Designing a minibinder against an ABM domain-containing protein

The target was an ABM domain-containing protein from Actinomycetes: MTDSLNSKTHTADPVVLIKTYTVPSEEADYFTEAYQENARIMSTQPGFIRSRLHRPLADAPETRFVHVAEWSSGTELDRATGNQEWHAALKRLFDDPELHITSEPASYRVVVEFRAS

The starting binder was: GPKPTPEFKREMDKLLDDYEAELNALAAAGVPMYRLYERGSVYTAGAYRLHPEAGLPSREFVRLLKAAVPADLEGRRRIFDEARRRVAAL

This is the structural model for those sequences.
Amino acid sequence: MTDSLNSKTHTADPVVLIKTYTVPSEEADYFTEAYQENARIMSTQPGFIRSRLHRPLADAPETRFVHVAEWSSGTELDRATGNQEWHAALKRLFDDPELHITSEPASYRVVVEFRAS
Amino acid sequence: GPKPTPEFKREMDKLLDDYEAELNALAAAGVPMYRLYERGSVYTAGAYRLHPEAGLPSREFVRLLKAAVPADLEGRRRIFDEARRRVAAL
């Protein structure tokens, strides 16, 4: 698992980054505010297309947010992960004493797509 | 919430062992720091969910474990030794 994390996103092809954040539900509203700094920084980077943070419709003790980000290429995504302002914002998010979250990222290519007719 | 049972101590000791091993392996492999934060979050949130033991403030213990992510090898050794001492003292 860890050995492949650095090599699989080096592509000229478009990629979709999906991050699952698991958050204690009492922290969920605060998380949606705190998350925005990280997303805003990424939105300024070359290759960024769009991102959305999705919140489950059903209530539960833990809220499993799904962040979906579209990038023009895996190479541009890799370059964006080197941004120092983003590193600092990421550190602030994970070090926040009011947050007890997990983040589980994975990158994908679109292999099947349907559109509304 | 969980009580300080032998099962709780065993669960926490396993979490600490796995966490230390994974951080050390990722750091040795040169994995970027942001990935260490992402992987570490599974363990620190997991410790939080195991709930406070008598005598261990859950929030302070979790903060100690979060400090392991940016630490170097010696700092991580010190942090995990301290965490294990606190679990053993329960």

Every structure here was predicted, and every outcome was inferred from those models rather than measured.

1. The first design made three replacements, V42R+Y48W+R63K. On the binder's second helix, V42 lay against target T102 and Y48 against target H100, while R63 on the third helix grazed target P97. The design came out ahead of the start in the prediction and became the baseline. W48 stayed against H100, R42 only brushed target T102 and E104, and K63 had no steady partner. Binder L26 also lost target T2. These contacts did not explain the gain, and no single replacement could take the credit.

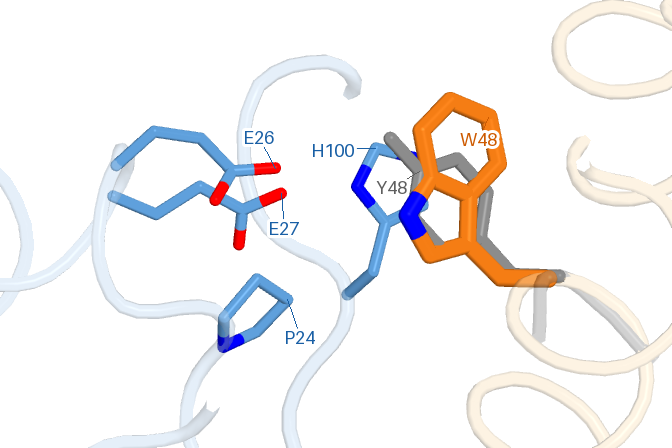
Y48W is shown with target P24, E26, E27 and H100, with the old side chain gray, the new one orange and target residues blue. Dashes in these pictures mark polar contacts in a single prediction; the text counts only contacts that most of the models share.

2. Next came R35I+E38Q+S41T, all on the second helix. R35 touched target L5, E38 formed a salt bridge with target K19 and lay against F94 and P105, and S41 met target F94 and T102 while hydrogen-bonding to the S103 backbone. The prediction put this design far behind the baseline. T41 kept the serine's contacts, but I35 lost L5 and Q38 retained only P105. Removing the charge that paired with K19 was a plausible cause, though this design did not isolate it.

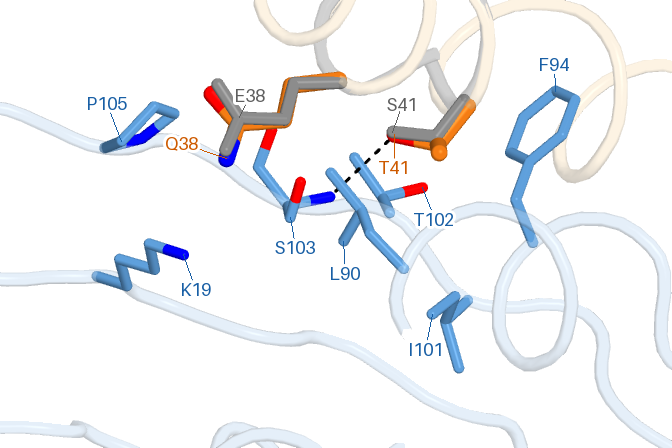
S41T and E38Q appear with target K19, F94, T102, S103 and P105.

3. P52A replaced a second-helix proline that had no steady contact with the target. It came out ahead and was carried forward. The alanine found no partner either, but binder W48 gained a contact with target P24. Alanine suits a helix better than proline, so the benefit may have come indirectly, through the local backbone.

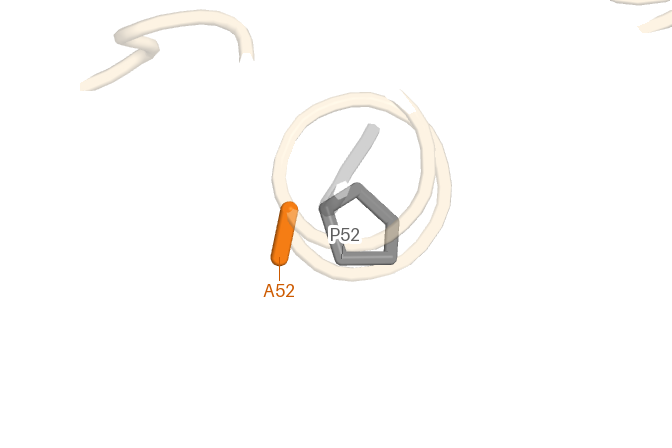
P52A is shown with no target residue near enough to draw.

4. R39L changed a second-helix arginine that rested on target L5. This design fell behind. Leucine did not keep that contact, and binder R35 lost L5 too. Along the helix, E38 left target F94, the S41 hydrogen bond moved from the backbone of target S103 to that of I101, and R42 and A45 settled against target T102 and H100, respectively. The helix seemed to have shifted into a less favorable fit.

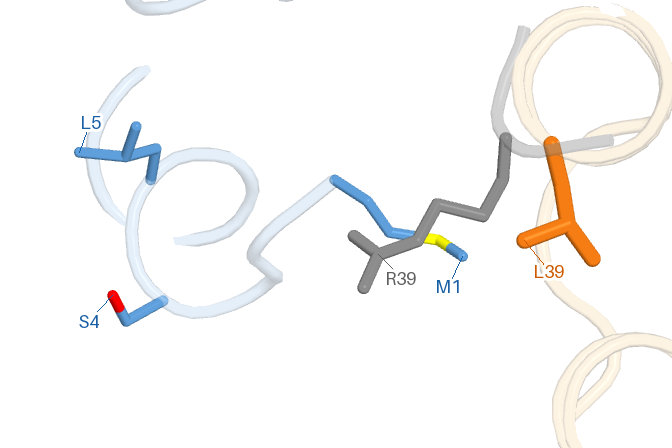
R39L is drawn beside target M1, S4 and L5.

5. R35F put an aromatic ring in place of the other binder arginine touching target L5. In the prediction it finished behind the baseline. F35 still reached L5, but binder R39 no longer did. The rigid ring may have disturbed its neighbor, though the contacts gave no firm explanation.

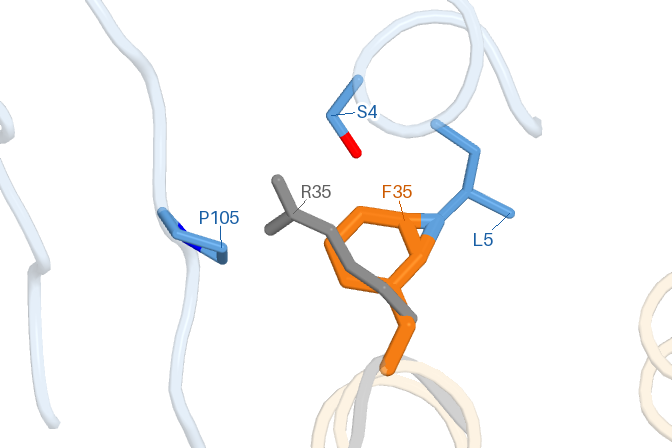
R35F appears with target S4, L5 and P105.

6. R59N shortened a third-helix residue that lay against target P97 and formed a salt bridge with E98. The result was about level with the baseline, which kept its arginine. Asparagine held neither contact, suggesting that this bridge contributed little, as often happens when a charged pair is exposed to water.

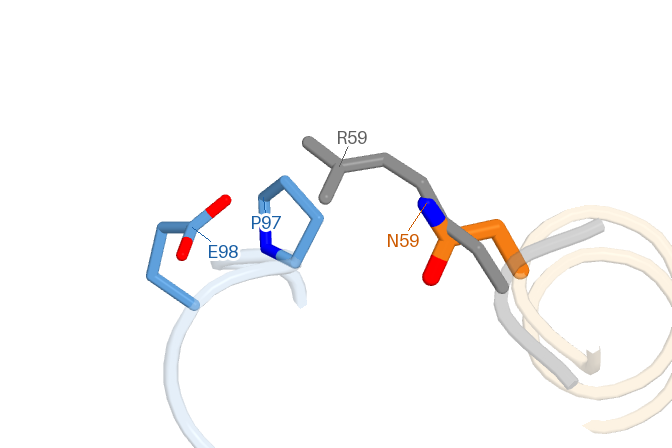
R59N is shown beside target P97 and E98.

7. K66V replaced a third-helix lysine that touched target F94 and hydrogen-bonded to the backbone of F94 and D96. It came out far behind. Valine merely rested against target D95, and binder R35 lost target L5. The likely problem was that a short hydrocarbon side chain cannot donate hydrogen bonds to backbone carbonyls.

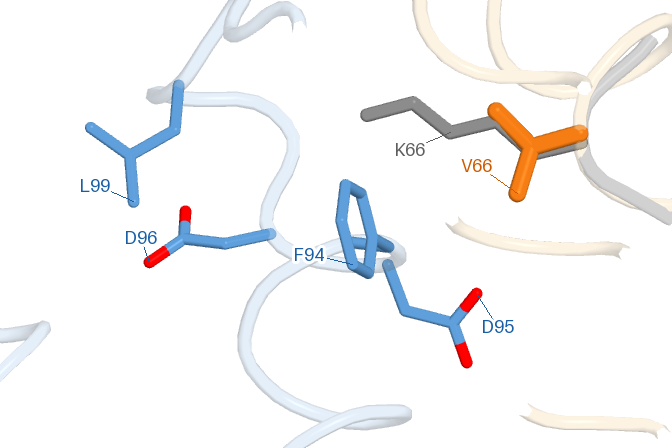
K66V is drawn with target F94, D95, D96 and L99.

8. S41L enlarged the binder serine that touched target F94 and bonded to the S103 backbone. The prediction left it roughly even with the baseline, so serine stayed. Leucine gave up the hydrogen bond but lay against target F94, I101 and T102. Elsewhere, the binder's A29 backbone bonded to target N6, binder V31 met target L5, and binder E38 bonded to target S103. Meanwhile, binder W48 lost target P24, and K66 lost its bond to target D96. Gains and losses apparently balanced.

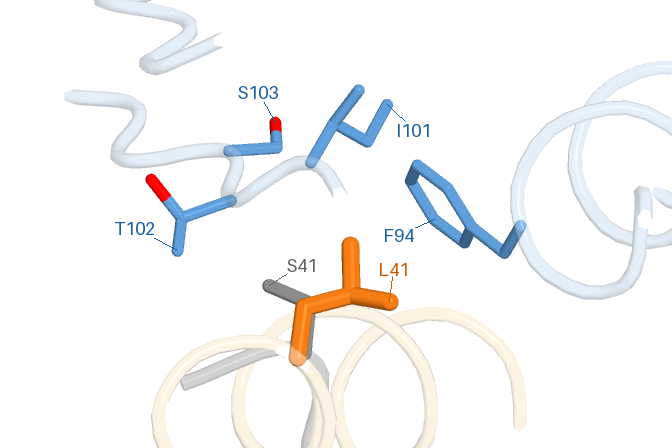
S41L appears among target F94, I101, T102 and S103.

9. K66R exchanged one positive side chain for another, where the binder's lysine touched target F94 and bonded to the F94 and D96 backbone. This design came out ahead and became the baseline. Arginine hydrogen-bonded to the backbone of target F94, D95, D96 and L99, and also lay against D95. Its broad guanidinium group probably suited the carbonyls exposed where the target's helix gave way to a loop.

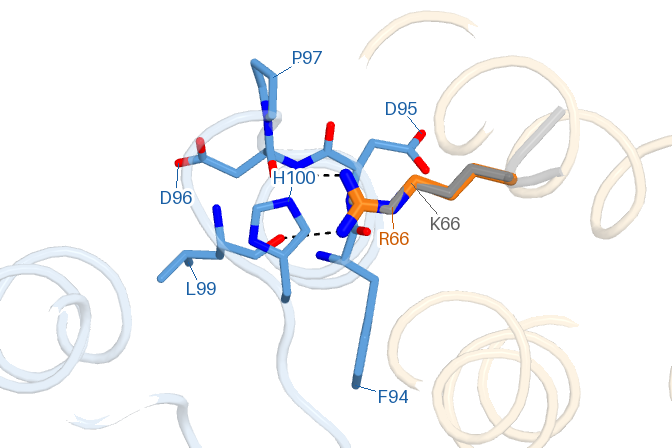
K66R is shown with target F94, D95, D96, P97, L99 and H100.

10. S41K placed a lysine where the binder's serine met target F94 and the S103 backbone. It landed far behind in the prediction. The binder could not be placed reliably on the target, so there were no new contacts to interpret. Since leucine had been tolerated, bulk alone seemed a less likely cause than burying a charge beside the hydrophobic F94.

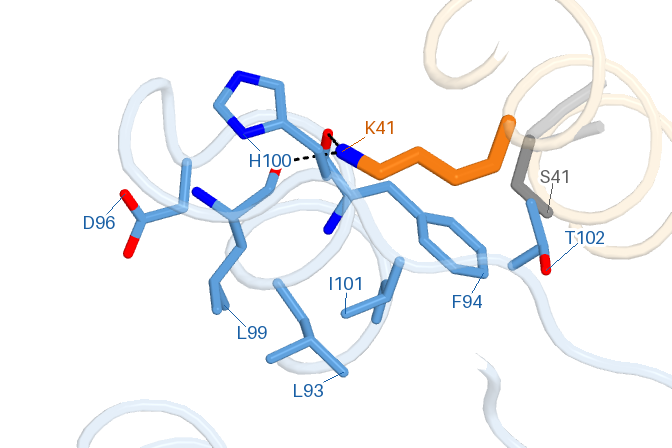
S41K is drawn with target residues including F94, L99, I101 and T102.

11. W48Y restored the binder's original tyrosine, replacing a tryptophan that touched target P24 and H100 and hydrogen-bonded to H100. The two designs finished about level, and the baseline kept tryptophan. Tyrosine retained only the packing against H100. Either ring therefore seemed adequate in this background, with the tryptophan's extra contacts adding little.

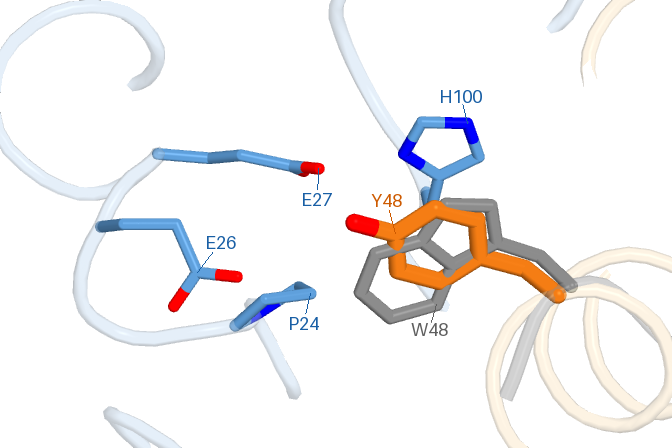
W48Y appears beside target P24, E26, E27 and H100.

12. E38V removed the binder glutamate that paired with target K19 and lay against F94 and P105. The prediction placed it far behind the baseline. Valine touched target F94, S103 and P105, but the salt bridge was gone, and binder Y37 lost target L90. Hydrophobic contact apparently could not substitute for the charge pair, a reading that also fitted the earlier design containing E38Q.

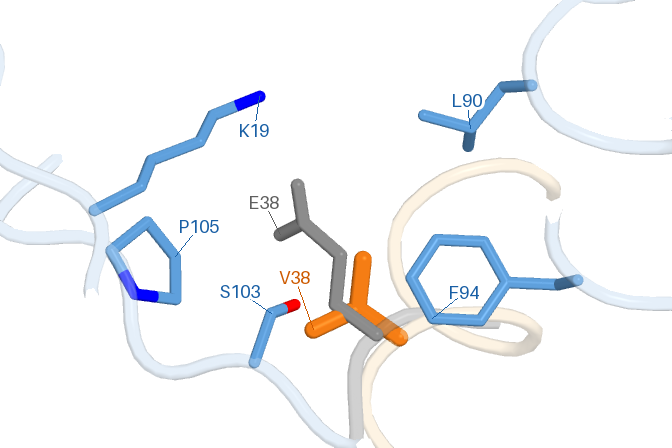
E38V is shown with target K19, L90, F94, S103 and P105.

13. Y37K+R39L+S41V changed three second-helix residues. Y37 lay across target L90, K91 and F94, R39 by now had no steady partner, and S41 met target F94 and the S103 backbone. The combination came out far behind, with no dependable model of the complex. Losing the ring from a largely hydrophobic patch could have mattered, but R39L had already fallen behind alone, and valine also removed the serine's hydroxyl.

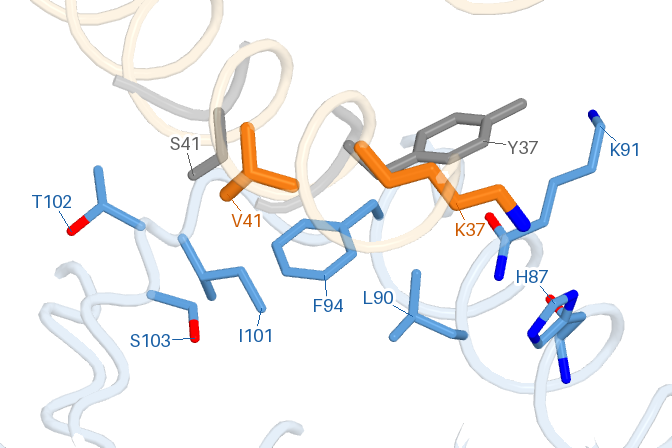
S41V and Y37K are overlaid on the baseline's pose, with target L90, K91, F94 and S103.

14. V31A+S41T+R66P altered a binder loop valine that grazed target L5, the serine beside target F94 and S103, and the arginine bonded to the backbone of target F94, D95, D96 and L99. This design trailed far behind, and its position on the target was uncertain. Proline cannot supply arginine's hydrogen bonds and tends to disrupt helices, which made R66P the main suspect, although the other replacements may have contributed.

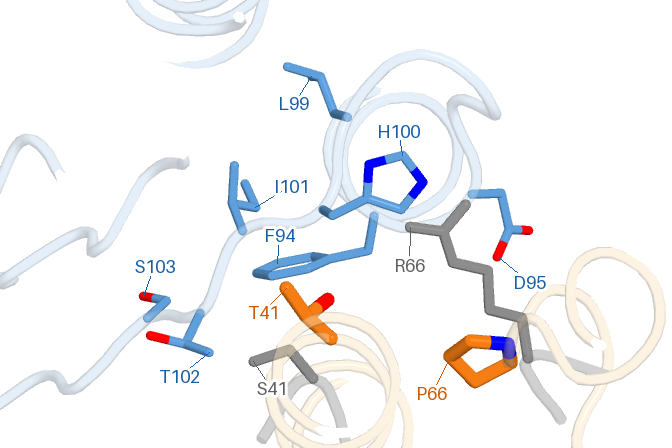
R66P and S41T are laid onto the baseline's pose, with target F94, D95, L99 and S103.

15. Y37W+A45W+R66D introduced two large rings and reversed a charge. Binder Y37 had covered target L90, K91 and F94, A45 had lightly touched target H100, I101 and T102, and R66 had bonded to the backbone around target D95. In the prediction the design was far behind, and no trustworthy arrangement emerged. Aspartate would be expected to repel the carbonyls that arginine had engaged, and either tryptophan might have crowded the interface, but the effects could not be separated.

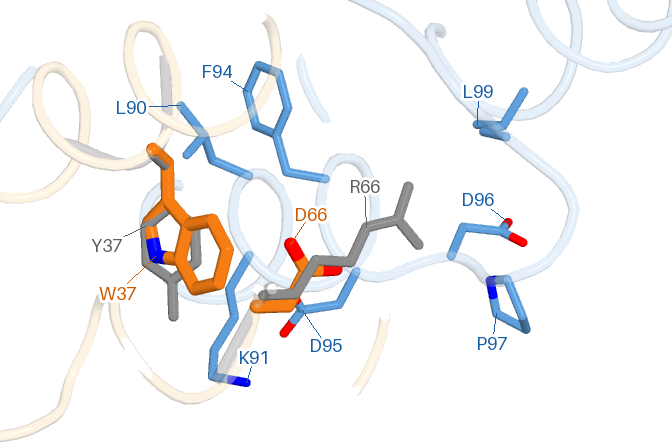
R66D and Y37W are superimposed on the baseline's pose, with target L90, K91, F94, D95, D96 and L99.

16. E38D+S41D+R42Y changed the binder glutamate paired with target K19, the serine bonded to the target's S103 backbone, and the arginine that brushed target T102 and E104. It came out far behind, without a reliable placement from which to read contacts. D38 may have been too short to reach K19, and D41 may have brought an unwelcome charge next to target F94, but neither was tested alone.

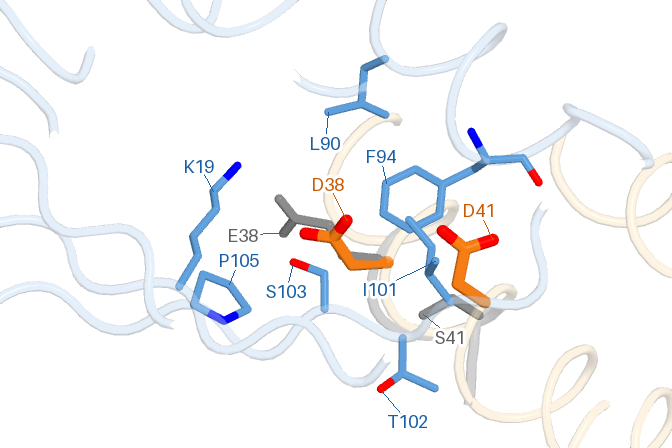
E38D and S41D are set on the baseline's pose, with target K19, F94, T102, S103 and P105.

The best design overall was the baseline established in design 9, carrying V42R+Y48W+P52A+R63K+K66R, and it came out far ahead of the start in the prediction. Its sequence was: GPKPTPEFKREMDKLLDDYEAELNALAAAGVPMYRLYERGSRYTAGAWRLHAEAGLPSREFVKLLRAAVPADLEGRRRIFDEARRRVAAL

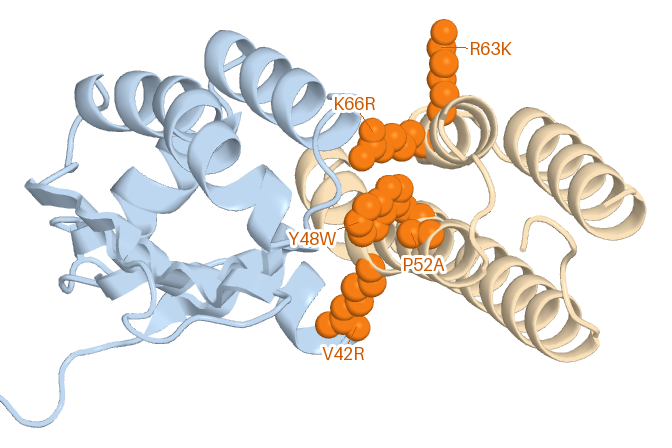
The final complex is shown with the target pale blue, the binder pale orange and the side chains that differ from the start as orange spheres.

In this confidently modelled interface, the predictions favored a binder that surrounded target F94 with both nonpolar contacts and hydrogen bonds. The clearest preferences were for glutamate at binder position 38, paired with target K19, and a long, positive hydrogen-bond donor at 66, where arginine came out ahead of lysine. Binder Y34 lay against target T81, W86 and L90, and Y37 against target L90, K91 and F94, although neither tyrosine was tested alone.

Elsewhere on the binder, the predictions accepted serine or leucine at 41, tryptophan or tyrosine at 48, and loss of the salt bridge at 59, and they preferred alanine to proline at 52. They disfavored phenylalanine at 35 and leucine at 39 and, much more strongly, lysine at 41 or valine at either 38 or 66.